Substitutions in a nanobody against MmaB

The target is the acyl carrier protein MmaB from Mycobacterium marinum.

Target sequence: MADPVRQRILLAVCDVLYIDETDLIDGDATDLRDLGLDSVRFVLLMKRLGVDRESELPSRLAENLSIEGWVSELSQSELESPT

Starting nanobody, numbered sequentially rather than by an antibody scheme: QVQLQESGGGLVQAGGSLRLSCAASGRSFIFLAMGWYRQAPGKEREFVATIGPLGSADYADSVKGRFTISRDNAKNTVYLQMNSLKPEDTAVYYCAALDLSLGRGSLRRESAYDYWGQGTQVTVSS

A model of the two together, with the target as the first chain:
């Protein structure tokens, strides 16, 4: 089974950018700006992924605009609190 | 709620340089599109430059090649580097912000910006 964090990011990115996984020329390292990511779509993706706008996470995600980078950042903070 | 404070204005000779800063308070700076506008006496406020959260910049034709907008997201600050200044650049310069998480998209339109600083005077003498 694929990484659920990666799958969630991939689905959101593909939906918001109107692409599919085959457009990822460099795989997960593909620069999402090359696929149409801009400021408005970045903000939409933060909302879609449920990223807390008051945290440092949006700033860190903006530093590495790739699925690979976002998987790394969101995997560290995926579960805000375990039960 | 975003508060903006400009600094760096002053008197400079034609051909000189000046760097304006605008500090934004708040934790949502990465969602802010930032802009600089200016207003000369007796004139309407006009667009100078804008920069989006991801660093993409746009400029008025009258300042292209002379002015550079930049942002430091770690410091919640936007800058305007002004080179080759001319007397017609004399104006009050305003920092403006638009919170893109609230759904507005046009970065060149003055009416899109919800937050404004008090302005800083730039005077270019010949």
């Amino acid at each position: 089974m694929a990484d659920p964090v990666r799958q969630r990011i991939l689905l959101a990115v593909c939906d918001v950018l109107y692409i599919d996984e085959t457009d990822l020329i460099d795989g997960d390292a593909t620069d999402l700006r090359d696929l149409g990511l801009d400021s408005v779509r970045f903000v939409l993706l933060m909302k879609r992924l449920g990223v807390d706008r008051e945290s440092e996470l949006p700033s860190r995600l903006a530093e590495n605009l790739s699925i690979e980078g976002w998987v790394s950042e969101l995997s560290q903070s995926e579960l805000e609190s375990p039960t | 709620q975003v508060q903006l404070q400009e600094s760096g204005g002053g008197l400079v000779q034609a051909g000189g340089s000046l760097r304006l800063s605008c500090a934004a308070s708040g934790r949502s700076f990465i969602f802010l599109a930032m802009g600089w506008y200016r207003q000369a006496p007796g004139k309407e406020r006009e667009f100078v430059a804008t920069i989006g959260p991801l660093g993409s910049a746009d400029y008025a034709d009258s300042v292209k090649g002379r002015f550079t907008i930049s942002r430091d997201n770690a410091k919640n600050t936007v800058y305007l580097q002004m080179n080759s200044l001319k007397p017609e650049d004399t104006a009050v310069y305003y920092c403006a912000a638009l919170d893109l998480s609230l759904g507005r998209g046009s970065l060149r339109r003055e009416s899109a910006y919800d937050y404004w600083g008090q302005g800083t005077q730039v005077t270019v003498s010949s």

All structures and effects on binding here are computed estimates, presumably reasonable but not measured.

1. Problem: In which direction does L32Y, in the binder's CDR1, push predicted binding relative to the starting design? Solution: Upward. Leu32 has no consistent target contact, whereas the longer tyrosine just reaches target Arg53. Binder Ile30 meanwhile loses its contact with target Ser59, so the contacts hardly explain the gain. This variant becomes the reference, the design on which further substitutions are made and judged.

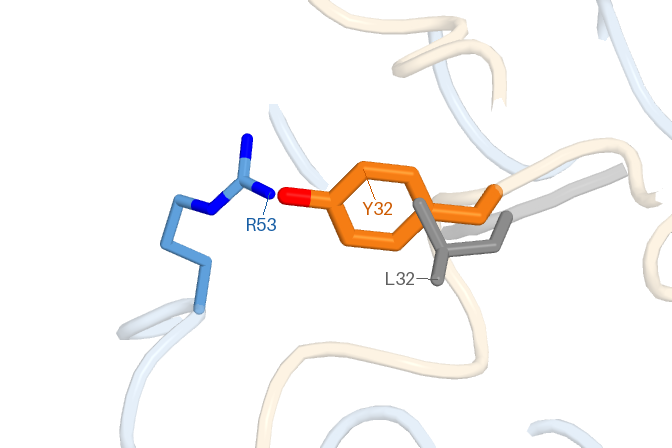
L32Y beside target Arg53, with the old side chain in gray, the new one in orange and target residues in blue. The close-ups each come from a single predicted structure, whose polar contacts are dashed; the text counts only contacts that most of the models share.

2. Problem: Is the CDR1 variant F31G expected to bind less or more avidly than the reference? Solution: Far less avidly. Phe31 lies against target Val43, Met46, Arg53 and Pro58, and with glycine the binder cannot be placed reliably. The ring probably anchors it on this largely nonpolar patch, and Phe31 stays.

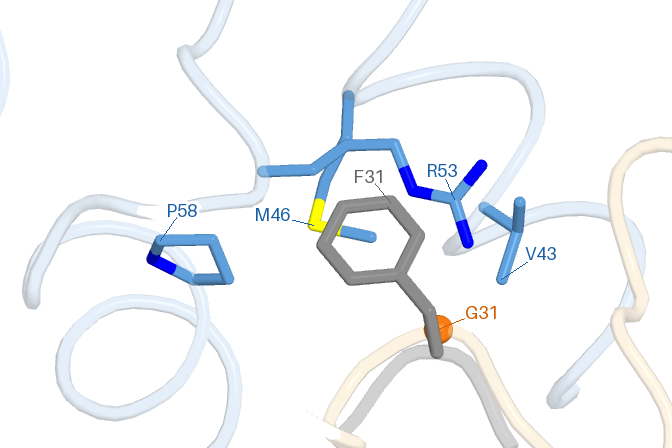
F31G with target Val43, Met46, Arg53 and Pro58.

3. Problem: If we swap D99W into CDR3, does the modelled hold on the target change? Solution: Yes, it weakens greatly. Asp99 forms a salt bridge with target Arg53, while the tryptophan variant has no trustworthy pose. Lost charge, added bulk or both may be responsible, and Asp99 is kept.

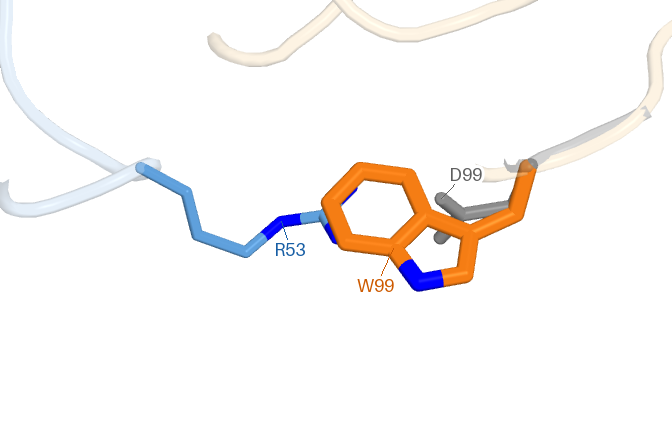
D99W near target Arg53, with the variant laid onto the earlier design's pose.

4. Problem: Which way does R27S/S28F, in CDR1, move predicted binding? Solution: Downward. Arg27 rests on target Glu54 and pairs with Glu56, whereas Ser27 only grazes target Arg53 and Glu54. Ser28 hydrogen-bonds to those last two residues, and Phe28 merely packs against them. Losing polar interactions on a charged loop plausibly hurts, though neither substitution can be blamed alone. Both are dropped.

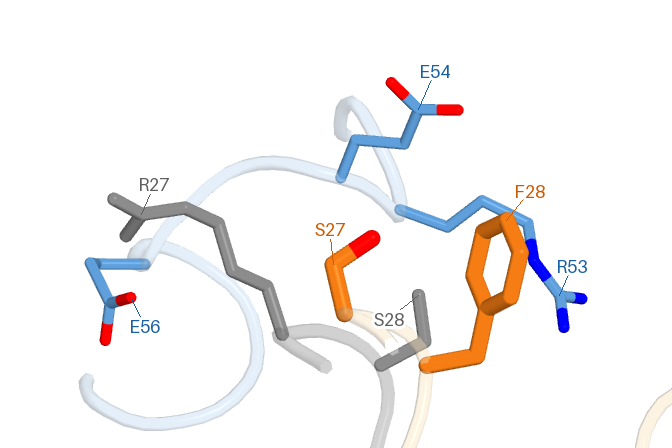
R27S/S28F with target Arg53, Glu54 and Glu56.

5. Problem: Should we expect L100T, in CDR3, to bind less or more avidly? Solution: Much less avidly. Leu100 sits against Val43 on a target helix, and the threonine variant finds no convincing placement. A shorter, more polar side chain probably covers that valine poorly, so leucine remains.

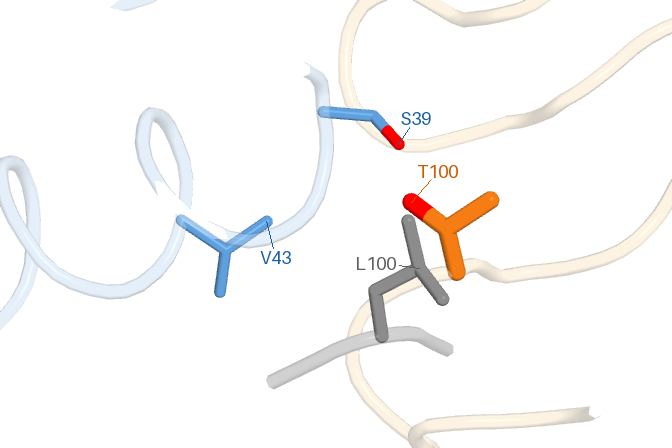
L100T with target Ser39 and Val43.

6. Problem: With I30M/S101Y, spanning CDR1 and CDR3, is the binder predicted to hold on differently? Solution: Yes, it holds on better. Like isoleucine, the flexible Met30 contacts target Phe42 and Pro58, but it trades Ala62 for Ser59. Tyr101 keeps serine's backbone hydrogen bond to target Lys47, gives up the hydrogen bond to Arg53, and packs against both. Improved packing may be the reason, but this round cannot divide the credit. Both substitutions join the reference.

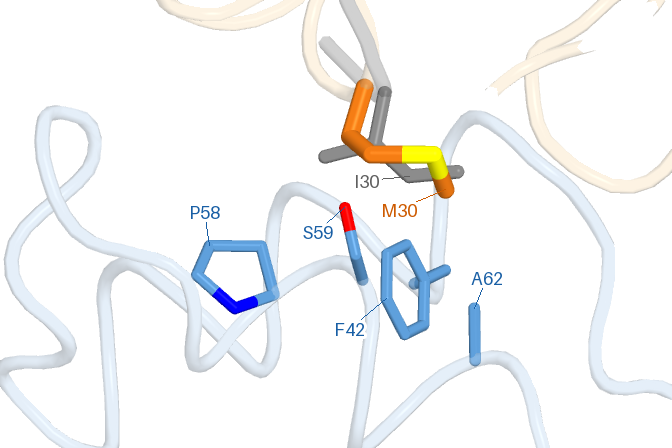
I30M with target Phe42, Pro58, Ser59 and Ala62.

7. Problem: In which direction does S28D, in CDR1, push computed binding? Solution: Upward. Serine's hydrogen bonds to target Arg53 give way to packing and a salt bridge with the same residue. The charge pair apparently outweighs the nearby negative charge of target Glu54, as well as binder Tyr101 losing its bond to target Lys47 and its contact with Arg53. Asp28 is carried forward.

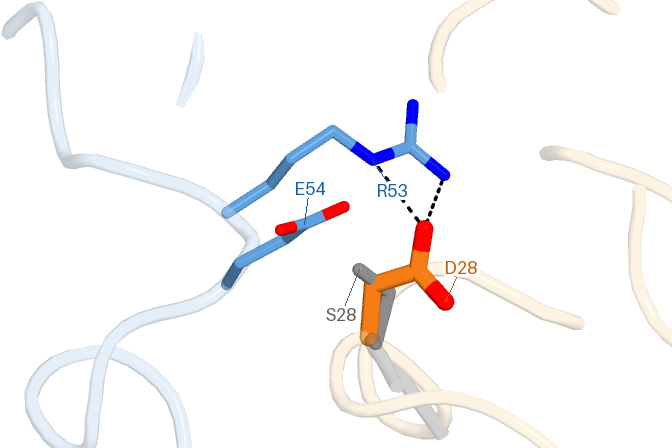
S28D with target Arg53 and Glu54.

8. Problem: Is the CDR1 variant D28E/M30L predicted to bind less or more avidly? Solution: Far less avidly. Glu28 keeps the salt bridge to target Arg53 but now presses against the like-charged Glu54. Leu30 retains methionine's partners and adds target Ala62, while binder Leu100 loses target Ser39. Repulsion or a poorer fit of branched leucine could contribute, but these modest shifts do not explain so large a fall. Neither is kept.

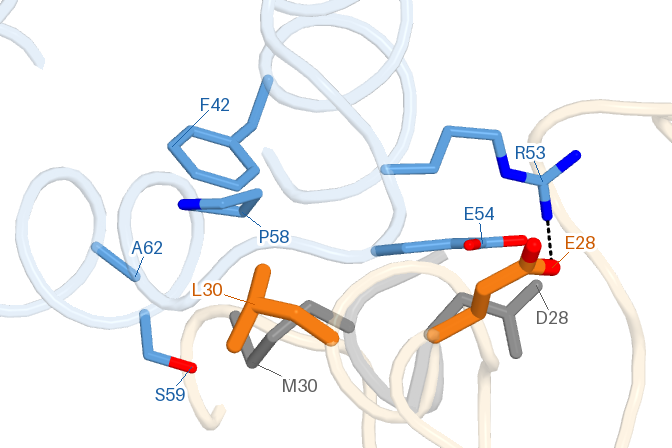
D28E/M30L with target Phe42, Arg53, Glu54, Pro58, Ser59 and Ala62.

9. Problem: If we swap in D28T, does the modelled grip change? Solution: Yes, it loosens. Threonine still lies against target Arg53 but cannot form a salt bridge. Binder Tyr101 recovers its bond to target Lys47 and its contact with Arg53, which seems too little to replace the charge pair. The reference stands.

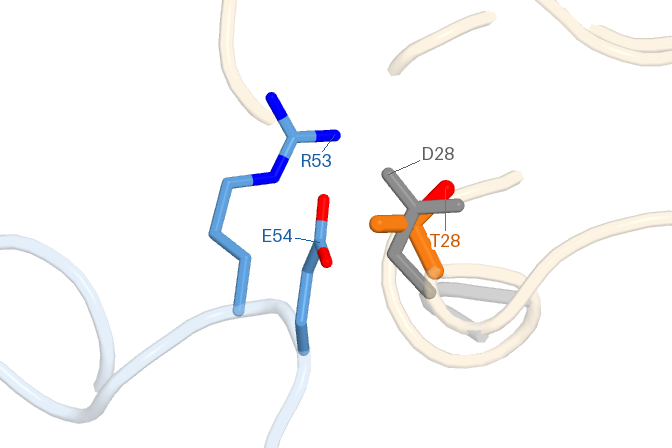
D28T with target Arg53 and Glu54.

10. Problem: Where does M30V/F31E, in CDR1, send predicted binding? Solution: Steeply downward. Met30 and Phe31 together cover target Phe42, Val43, Met46, Arg53, Pro58 and Ser59, and the variant yields no dependable complex. Placing a charge on this mostly nonpolar surface is a likely cause, although the shorter valine may also matter. Both are discarded.

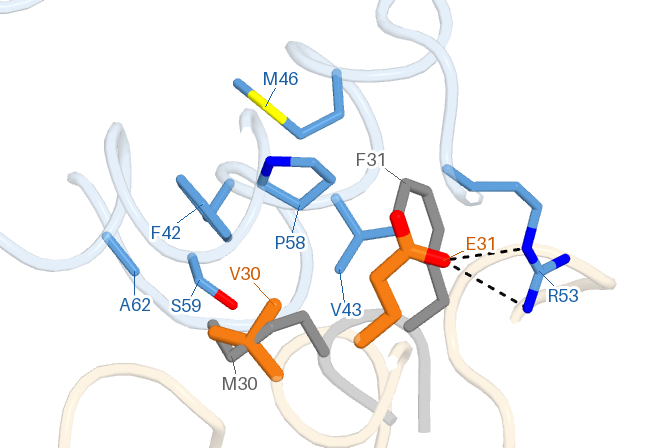
M30V/F31E with target residues including Phe42, Val43, Met46 and Pro58.

11. Problem: Is D28G expected to bind less or more avidly than the reference? Solution: Less avidly. Glycine only brushes target Arg53, without aspartate's packing or salt bridge, although binder Tyr101 regains its backbone bond to target Lys47. This again suggests that the charge pair is useful, and Asp28 stays.

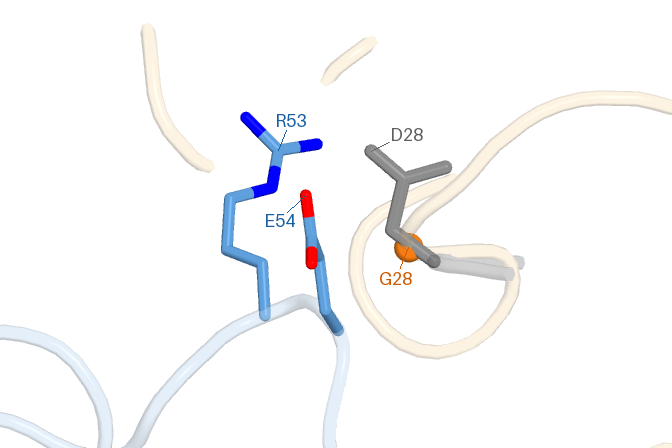
D28G with target Arg53 and Glu54.

12. Problem: Does P53Y, in CDR2, alter the binder's predicted hold? Solution: Yes, it weakens sharply. Binder Pro53 nestles against target Ser39, whereas tyrosine makes a backbone hydrogen bond to it. Elsewhere, binder Arg27 gains a salt bridge to target Glu54, and binder Tyr101 regains the interactions lost in round 7. These gains leave the result unexplained, but proline's compact, rigid ring may shape the loop. It is retained.

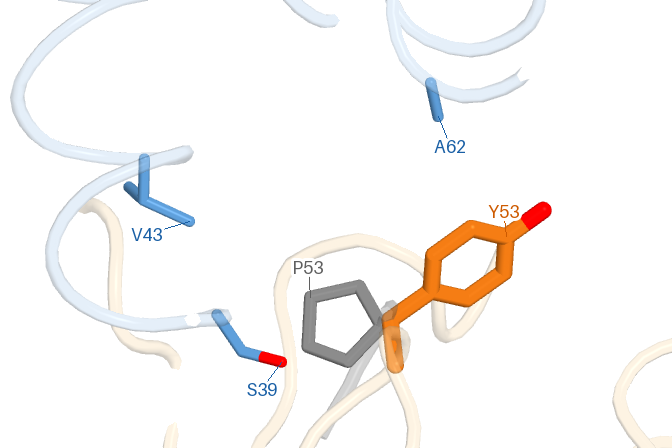
P53Y with target Ser39, Val43 and Ala62.

13. Problem: In which direction does D28W push modelled binding? Solution: Far downward. Despite its size, tryptophan scarcely meets target Arg53, and the salt bridge disappears. Binder Tyr101 recovers the same interactions as with D28T, so the steeper fall may reflect poorly accommodated bulk on top of the lost charge. The reference is unchanged.

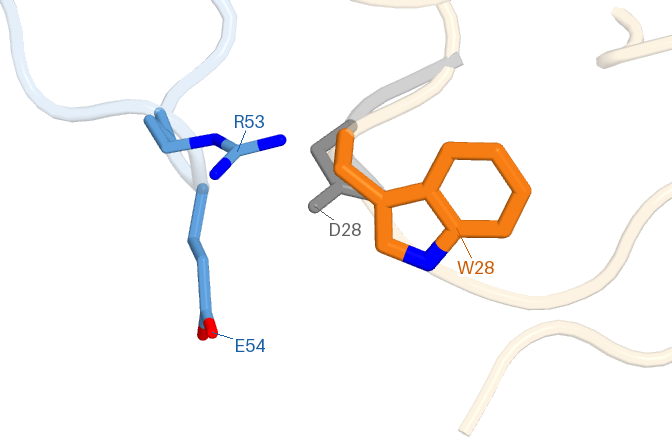
D28W with target Arg53 and Glu54.

14. Problem: Is the CDR3 variant Y101Q predicted to bind less or more avidly? Solution: About equally avidly. Tyr101 leans on target Val43 and Lys47, while glutamine instead hydrogen-bonds to target Arg53. One interaction appears to compensate for the other, suggesting that a ring is optional here. The reference keeps tyrosine.

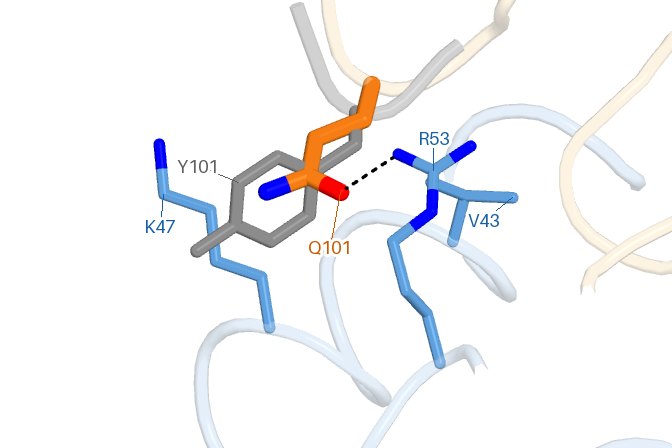
Y101Q with target Val43, Lys47 and Arg53.

15. Problem: If we put P53D/G55I into CDR2, is the computed hold any different? Solution: Yes, it is much weaker. Binder Pro53 rests on target Ser39 and binder Gly55 skims it, but the variant's position on the target is uncertain. An acid near target Asp38, crowding by isoleucine or an altered loop shape could each be at fault. Neither substitution is adopted.

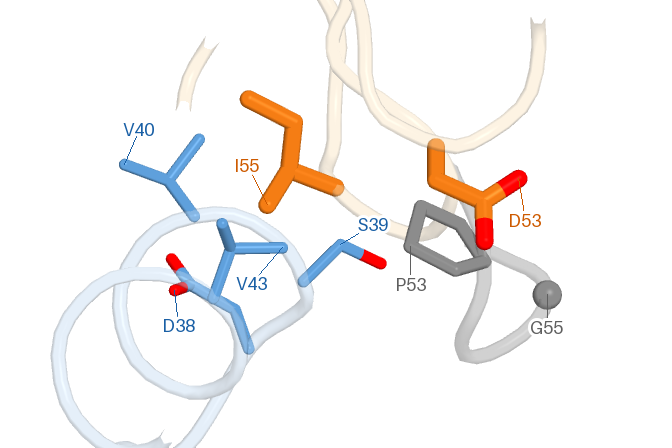
P53D/G55I with target Asp38, Ser39, Val40 and Val43.

16. Problem: Which way does D99E, in CDR3, shift predicted binding? Solution: Downward. Both acids form a salt bridge with target Arg53, so the contacts do not distinguish them. Glutamate's extra methylene may worsen the geometry or add flexibility, and aspartate remains.

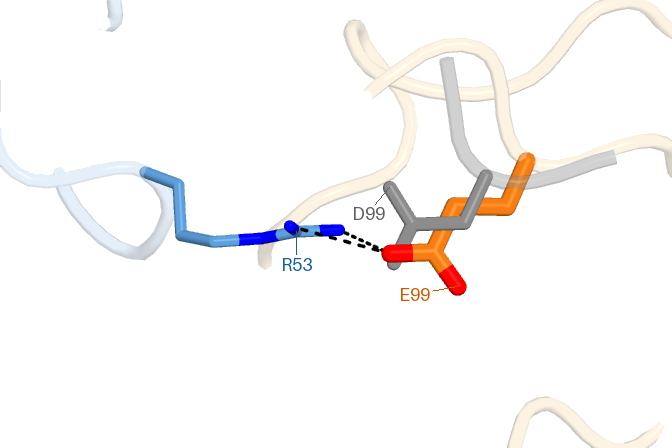
D99E with target Arg53.

17. Problem: Should we expect G52D, in CDR2, to bind less or more avidly? Solution: Less avidly. Gly52 hardly reaches target Ser39, whereas aspartate packs against it and adds a hydrogen bond. However, binder Leu100 loses its contact with target Val43, which may cost more than the new bond supplies. Glycine is kept.

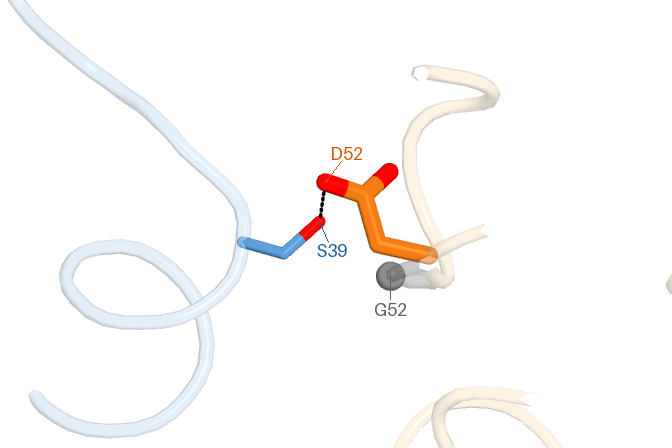
G52D with target Ser39.

The best design overall is the reference from round 7, S28D/I30M/L32Y/S101Y. It is predicted to bind far better than the starting nanobody, and its interface is modelled with confidence.

Final sequence: QVQLQESGGGLVQAGGSLRLSCAASGRDFMFYAMGWYRQAPGKEREFVATIGPLGSADYADSVKGRFTISRDNAKNTVYLQMNSLKPEDTAVYYCAALDLYLGRGSLRRESAYDYWGQGTQVTVSS

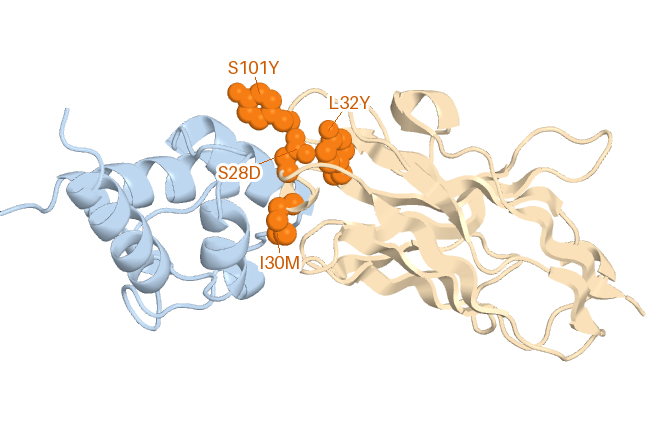
The final complex, with the target in pale blue, the binder in pale orange and side chains that differ from the start as orange spheres.

The predictions favor a binder that covers MmaB's nonpolar helical surface with substantial hydrophobic side chains. Binder Phe31 lies over target Val43, Met46 and Pro58, binder Met30 over target Phe42 and Pro58, and binder Leu100 over target Val43. Binder Leu54 also contacts target Leu37, Phe42 and Leu65, though no round tests it. On the neighboring target loop, Arg53 is best met by short acids, the binder's Asp28 and Asp99. Tyrosine is preferred to leucine at binder position 32, while position 101 accepts tyrosine or glutamine.

Near target Ser39, the predictions favor keeping the binder's compact Gly52 and Pro53, and perhaps Gly55. They argue against making Phe31 or Leu100 small or polar, and against neutralizing or enlarging either aspartate, even when a variant gains contacts elsewhere.